# A minibinder against a thiamine pyrophosphate enzyme domain

The target was a protein from the Nitrospinae/Tectomicrobia group containing the N-terminal cofactor-binding domain of thiamine pyrophosphate enzymes. Its site combined helical surfaces rich in glycine and alanine with neighbouring loops and strands bearing arginines.

Target sequence: MSERGASAAKTLARFEALGFTHVLMLPDSESRLLYDAVGRSASIRLITPCREGESMAIAAGLWAGGKKPLVVLQCTGLMEAGDALRGCGLGPRIPLRLVVGWRGYAGAIASKKPIDSAYTYTGPLLSAWGIPHWHLMRDEDLPLLDTMDRTAGETSLPAAVVTGHTFRP

Starting 70-residue minibinder: MTPEELAERLEKHYEKRPDEFKLDIPVAKENIVVEEVTSKETGEIFIMVFIITDDDEVVAVGVGTELADN

In silico complex, binder last:
């Protein structure tokens, strides 16, 4: 049975194979290794906006200009960016592809009590918006990125992958 | 990408969905394209402002919504 969390290097390789041209991402402790890996990519341009809501608009512009952006954010950023996600993705039918961190989930499972309630809203919010989503928990789940990408492309609507653990080497 | 190419790309996107959206004629001036689409289901108007940078990348600088008058 493979280790919890996906390898940052393998995740980056999957992003590259899927043809993402840009990643919009703010660093955080659970995704730091992925952030660093993307920053070293020769084919993907890393953009670090000031706020997660800006990521949705920037991604919509990149998509309109023929690029293939990926938005990587934490569950708290998803909550902050909800109106932008509606206005830049859902409403105008723009296929924003999302990777959403489930910060606090792993700790809550280990302690059997939530320390940060934000992760508990991720599934309900995505479902309320009609955004299909899959849980990426380990390396074997990396093909779910392909499923998310295909779904967004086929529907021309946002789709998401939710990452349950800290990215590892 | 020129403003005209950006406007054409957006038009093609919404032409695939004529039952879902009403597309107003885009306004392109210099390096700015303003796109307005109306959801036929809800009446919401999505106003998207795009800027073509000196490096030929497209950035959205505003997305607003309002309801169409009946």
């Amino acid at each position: 049975m493979s280790e919890r969390g996906a390898s940052a290097a393998k995740t980056l390789a999957r992003f590259e194979a899927l043809g993402f041209t840009h990643v919009l991402m703010l660093p955080d402790s659970e995704s730091r290794l992925l952030y660093d890996a993307v920053g070293r990519s020769a084919s993907i341009r890393l953009i670090t906006p000031c706020r997660e809501g800006e990521s949705m608009a920037i991604a919509a512009g990149l998509w309109a200009g023929g690029k293939k952006p990926l938005v990587v954010l934490q569950c708290t950023g998803l909550m902050e960016a909800g109106d932008a996600l509606r206005g830049c993705g859902l409403g105008p039918r723009i296929p924003l592809r999302l990777v959403v961190g489930w910060r606090g989930y792993a700790g809550a499972i280990a302690s059997k009590k939530p320390i940060d309630s934000a992760y508990t809203y991720t599934g309900p919010l995505l479902s309320a918006w009609g955004i299909p989503h899959w849980h990426l928990m380990r390396d074997e789940d990396l093909p779910l990125l392909d499923t998310m990408d295909r779904t967004a492309g086929e529907t021309s609507l946002p789709a998401a992958v939710v990452t349950g653990h800290t990215f590892r080497p | 990408m020129t403003p005209e190419e950006l406007a054409e790309r957006l038009e093609k996107h919404y032409e695939k969905r004529p039952d879902e959206f009403k597309l107003d004629i885009p306004v392109a001036k210099e390096n700015i394209v303003v796109e307005e689409v109306t959801s036929k289901e809800t009446g919401e108007i999505f106003i998207m402002v795009f800027i073509i940078t000196d490096d030929d990348e497209v950035v959205a600088v505003g997305v607003g919504t309002e309801l169409a008058d009946n």

All structures and effects on binding were computed, and none was tested by experiment. Each round altered the best design so far, called the template.

## The target's helices and their borders

Round 1, p.Met1Ile/p.Arg17Gln/p.Glu57Gln, was predicted to be harmful. Binder Glu57 had formed a salt bridge with target Arg45 and a hydrogen bond with His22; uncharged glutamine kept neither. Binder Ile1 still rested on target Gly65, and Gln17 hydrogen-bonded to target Arg93. The lost charge pair was a plausible cause, though not isolated.

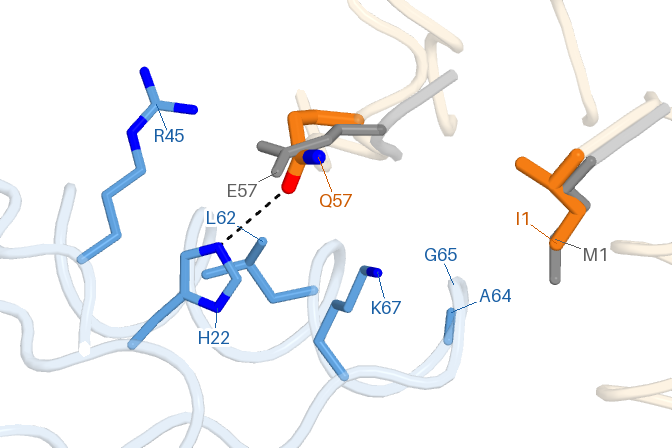
Changes p.Glu57Gln/p.Met1Ile, with old side chains gray, new ones orange and target residues, including His22, Arg45 and Gly65, blue. Only one of the repeated predictions is pictured each time, with dashes for its possible hydrogen bonds; the text follows the consensus of the predictions, so the two can differ.

In round 2, p.Pro18Ala/p.Val58Pro/p.Ala60Ile came out far behind in the prediction, with no reliable binding arrangement. The backbone of binder Val58 had hydrogen-bonded to that of target Leu62. Proline lacks an amide hydrogen and may have distorted this strand, but either companion change could also have been responsible.

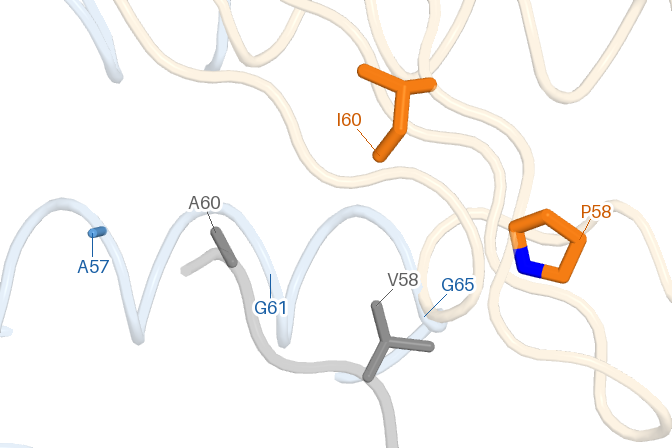
Changes p.Val58Pro/p.Ala60Ile, overlaid on the template's pose, near target Ala57, Gly61 and Gly65.

Round 3, p.Phe46Ile, was predicted to be neutral and was not retained. The binder's ring had covered target Gly87, Gly91 and Pro92. Isoleucine still reached Gly91 and Pro92, suggesting that a smaller hydrophobic group sufficed against this loop.

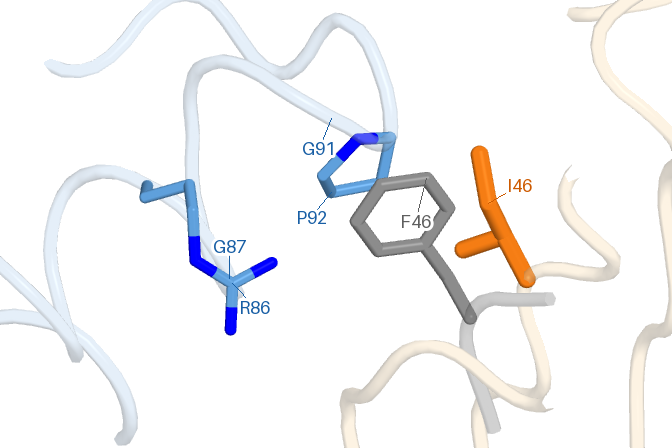
Change p.Phe46Ile beside target Gly87, Gly91 and Pro92.

With p.Phe21Val/p.Val58Thr/p.Thr65Gln in round 4, the modelled interface deteriorated sharply, leaving the binder's placement uncertain. Binder Phe21 had lain across target Gly91, Pro92 and Arg93, Val58 against target Gly61 and Gly65, and Thr65 had hydrogen-bonded to target Arg86. Poorer nonpolar coverage of the glycines was one possible explanation.

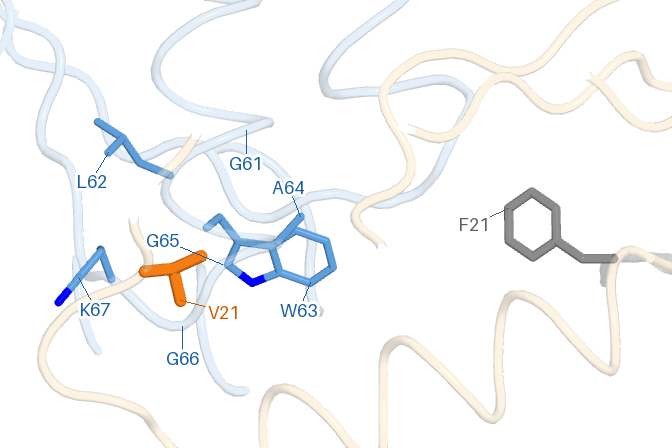
Change p.Phe21Val, overlaid on the template's pose, with target Gly61 through Lys67.

Round 5, p.Arg9Met/p.Arg17Ile/p.Glu57Gln, was predicted to be strongly deleterious and gave no dependable complex. Binder Arg9 had hydrogen-bonded to the backbone of target Trp63 and Ala64, which methionine's side chain cannot do. Charges facing target Arg93 and Arg45 disappeared too, so the cause remained unresolved.

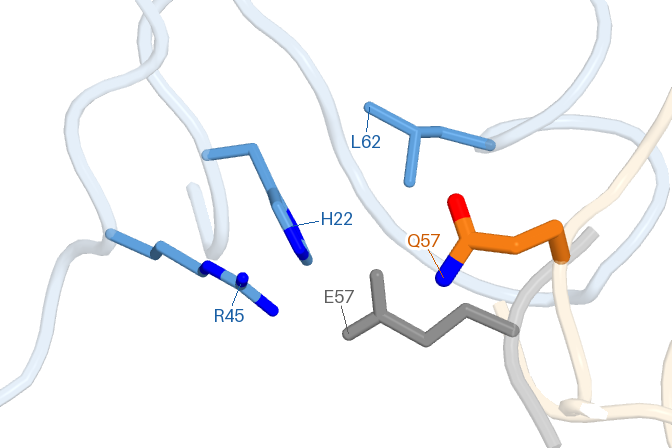
Change p.Glu57Gln, overlaid on the template's pose, near target His22, Arg45 and Leu62.

In round 6, p.Phe21Gln/p.Glu57Asp/p.Ala60Tyr fell far behind in the prediction, without a settled pose. The binder lost its ring over target Gly91 to Arg93, shortened the acid reaching target Arg45, and added bulk opposite target Ala57. Any of these might have spoiled the fit.

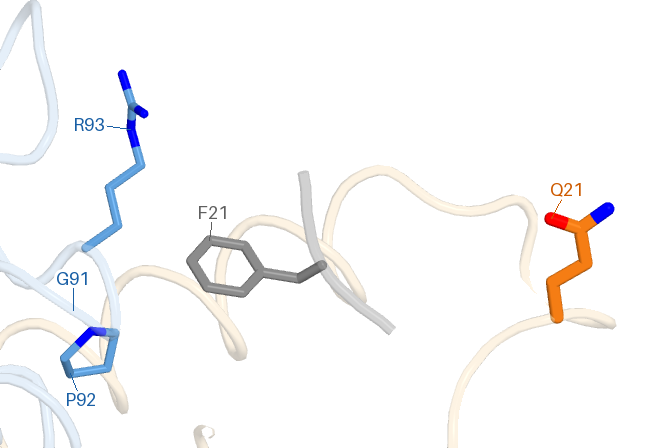
Change p.Phe21Gln, overlaid on the template's pose, near target Gly91, Pro92 and Arg93.

## Around target Ala64 and Arg93

Round 7, p.Leu6Ser, was predicted to be harmful. Binder Leu6 had packed against target Ala64, whereas serine only grazed it. A short polar side chain probably made a poor cover for that methyl group.

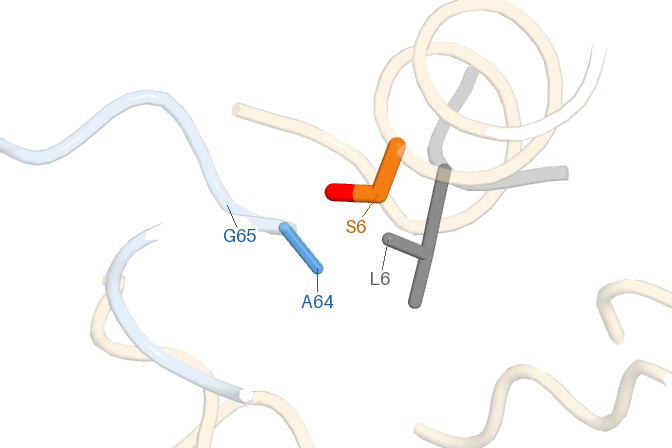
Change p.Leu6Ser beside target Ala64 and Gly65.

With p.Glu20Ile in round 8, the modelled interface deteriorated. Binder Glu20 had formed a salt bridge with target Arg93; isoleucine scarcely reached it, and binder Arg17 also lost its packing there. The acid may have helped these like-charged arginines sit together.

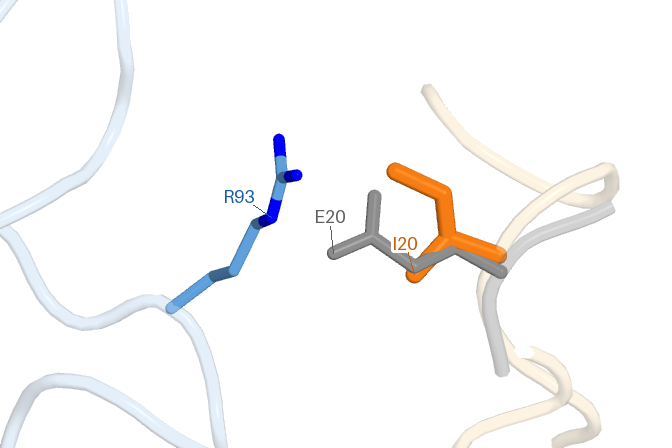
Change p.Glu20Ile beside target Arg93.

Round 9, p.Met1Gln/p.Phe50Asn/p.Ala60Trp, was predicted to be very harmful, and no credible pose emerged. Binder Met1 had covered target Gly65, and binder Phe50 had covered target Gly61 and Ala64. Polar amides probably suited this surface poorly, while tryptophan may have crowded target Ala57; these effects were not separated.

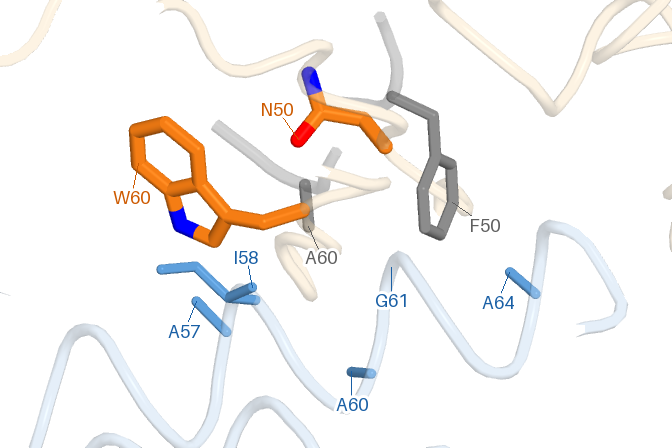
Changes p.Ala60Trp/p.Phe50Asn near target Ala57, Gly61 and Ala64.

In round 10, p.Leu10Asp came out far behind in the prediction, and the binder could not be placed reliably. Its Leu10 had only brushed target Trp63 and Ala64, so lost contacts explained little. Aspartate, charged and a poor helix former, may have disturbed the binder's own fold.

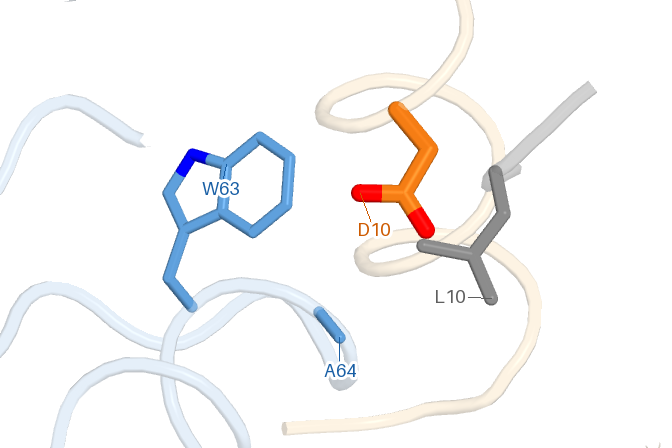
Change p.Leu10Asp, overlaid on the template's pose, near target Trp63 and Ala64.

## From target Ile58 to the Pro92 loop

Round 11, p.Val59Arg, was predicted to be beneficial and supplied the new template. Binder Val59 had hardly touched target Gly61, whereas arginine packed on target Ile58, presumably because of its longer reach. A salt bridge also appeared between binder Asp55 and target Arg45.

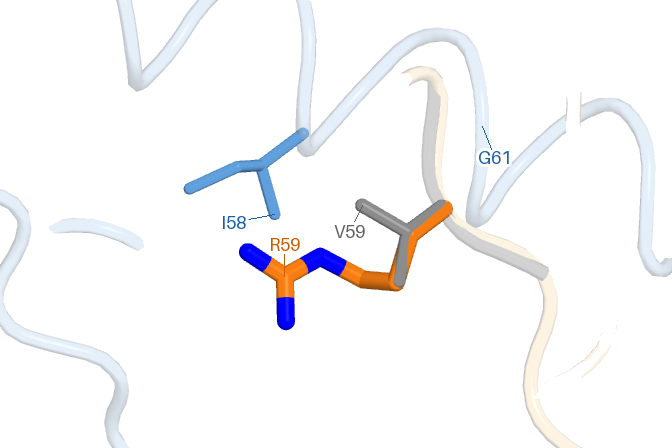
Change p.Val59Arg beside target Ile58 and Gly61.

With p.His13Tyr/p.Met48Phe/p.Ala60Ile in round 12, the modelled interface improved, and all three changes were carried forward. Binder Phe48 packed on target Cys88 and Pro92, where methionine had been marginal. Binder Ile60 extended its position's coverage from target Ala57 to target Ala60 and Gly61. Binder Tyr13 preserved histidine's packing on target Trp63 and its hydrogen bond to the Arg93 backbone. Fuller hydrophobic packing probably helped, although no change could be credited alone.

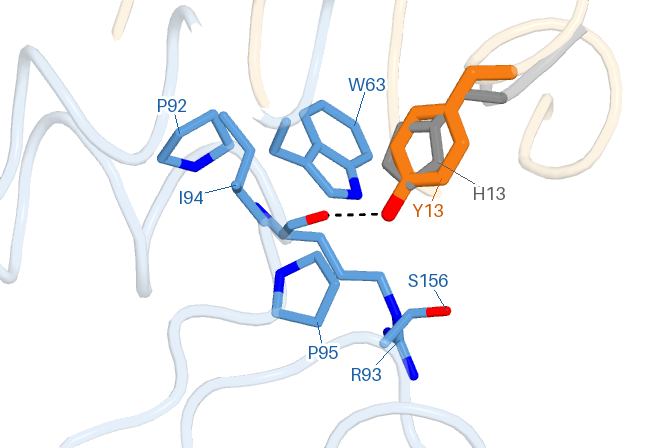
Change p.His13Tyr near target Trp63, Pro92 and Arg93.

Round 13, p.Pro18Ala, was predicted to be strongly deleterious, yielding no trustworthy complex. Binder Pro18 had no persistent target contact to explain this. Its rigid ring perhaps shaped the loop carrying binder Arg17 and Glu20, and its loss may also have mattered in round 2.

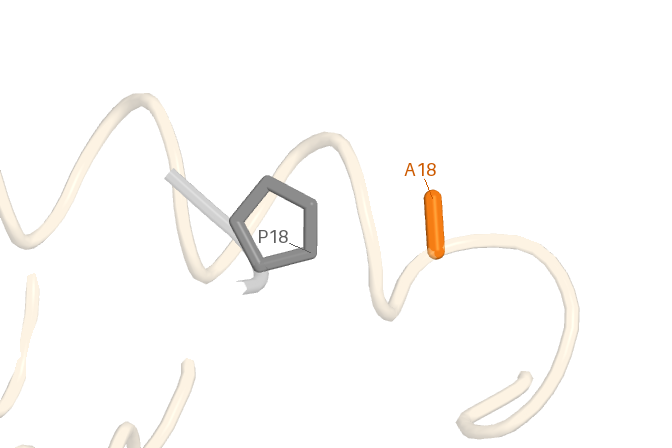
Change p.Pro18Ala, overlaid on the template's pose, with no target residue near enough to draw.

In round 14, the reversion p.Arg59Val came out behind in the prediction. Packing on target Ile58 vanished, as did the backbone hydrogen bond between binder Val58 and target Leu62. Arginine thus appeared to help seat the surrounding strand, and it stayed in the template.

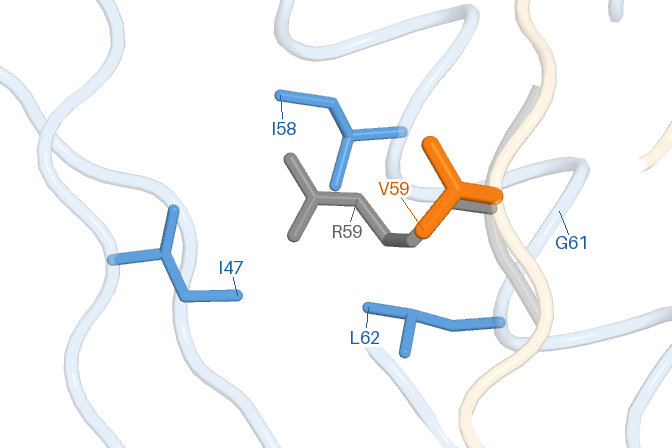
Change p.Arg59Val near target Ile58, Gly61 and Leu62.

With p.Tyr14Trp in round 15, the modelled interface deteriorated severely, and no convincing pose remained. Binder Tyr14 had hydrogen-bonded to the backbone of target Pro92. Tryptophan, larger and without a hydroxyl, probably could not reproduce that geometry.

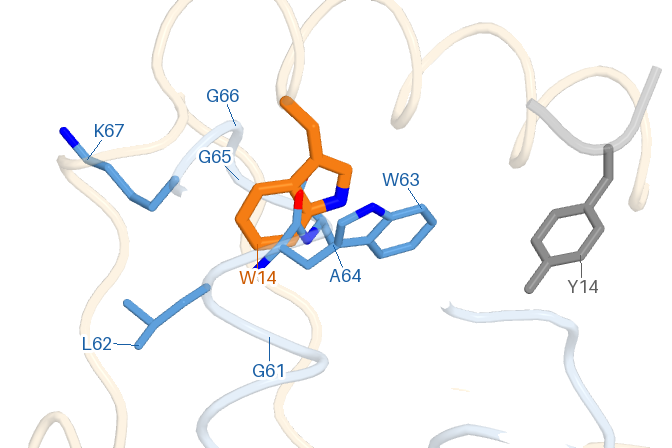
Change p.Tyr14Trp, overlaid on the template's pose, with target Gly61 through Lys67.

Round 16, p.Arg17Leu, was predicted to be very harmful and left the docking uncertain. Binder Arg17 had lain against target Arg93 despite their like charges and hydrogen-bonded to target Ser156. A polar group seemed important: in the earlier combined changes, a pose had survived with glutamine here but not with isoleucine.

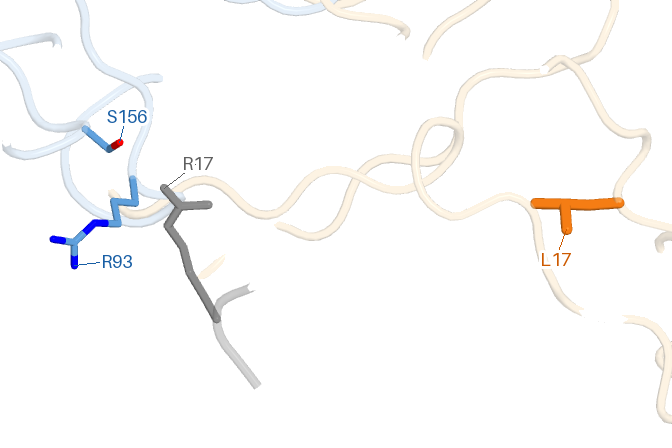
Change p.Arg17Leu, overlaid on the template's pose, near target Arg93 and Ser156.

## The backbone around target Leu62

Round 17, p.Val58Ala, was predicted to be harmless, though the template kept valine. Alanine gave up packing on target Gly61 and Gly65 but preserved the backbone hydrogen bond to Leu62. That bond may have mattered more than the side chain, or new packing of binder Arg59 on target Leu62 may have compensated.

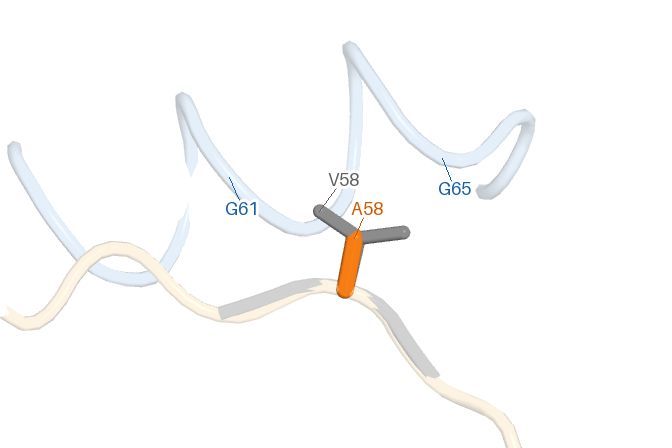
Change p.Val58Ala beside target Gly61 and Gly65.

In round 18, p.Tyr14Trp/p.Gly43Asn/p.Val58Ala fell far behind in the prediction, with no well-defined complex. Binder Gly43 had made no lasting target contact, and alanine at 58 had been tolerated. The tryptophan, replacing the tyrosine bonded to target Pro92, was the likeliest cause, given round 15.

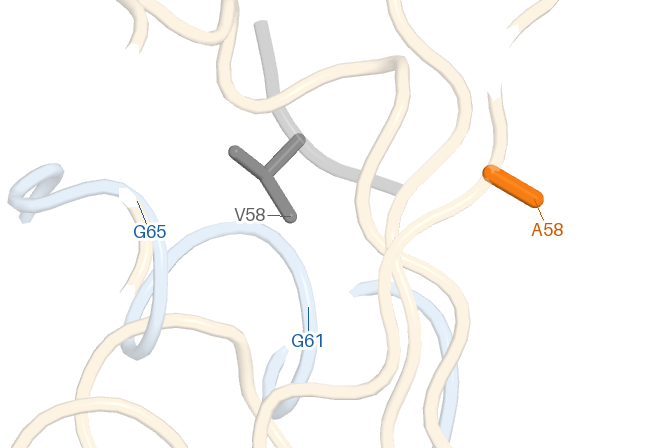
Change p.Val58Ala, overlaid on the template's pose, near target Gly61 and Gly65.

Round 19, p.Lys16Glu/p.Val27Ile/p.Val58Ala, was predicted to be neutral and left the template unchanged. Binder positions 16 and 27 made no steady contact with the target before or after, and Ala58 again kept its backbone bond to target Leu62.

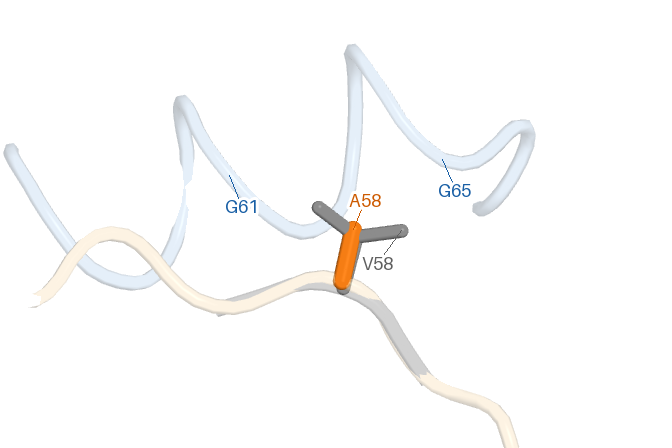
Change p.Val58Ala with target Gly61 and Gly65.

## The interface as a whole

The best design was the template from round 12, carrying p.His13Tyr/p.Met48Phe/p.Val59Arg/p.Ala60Ile. It came out far ahead of the start in the prediction, with a confidently modelled interface.

Final sequence: MTPEELAERLEKYYEKRPDEFKLDIPVAKENIVVEEVTSKETGEIFIFVFIITDDDEVRIVGVGTELADN

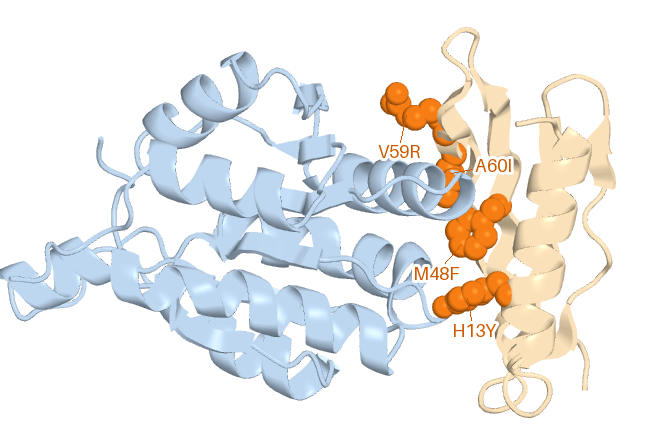
The final complex, with the target pale blue, the binder pale orange and side chains differing from the start as orange spheres.

The predictions favored hydrophobic cover for the target's small helical residues and Pro92 loop, supplied by binder Leu6, Phe21, Phe48, Phe50 and Ile60, with phenylalanine or isoleucine at 46. They preferred long arginine to valine at binder position 59, against target Ile58, and accepted valine or alanine at binder position 58 with its backbone bond intact.

Among polar contacts, the favored design placed binder Tyr13 and Tyr14 against the target loop's backbone, Arg17 and Glu20 beside target Arg93, and Glu57 opposite target Arg45, although positions 13 and 57 were altered only in combination. The predictions argued against serine at binder position 6, tryptophan at 14 and aliphatic replacements at 17 or 20. They also favored keeping binder Leu10 and Pro18, which had little or no contact with the target but probably held the binding surface in shape.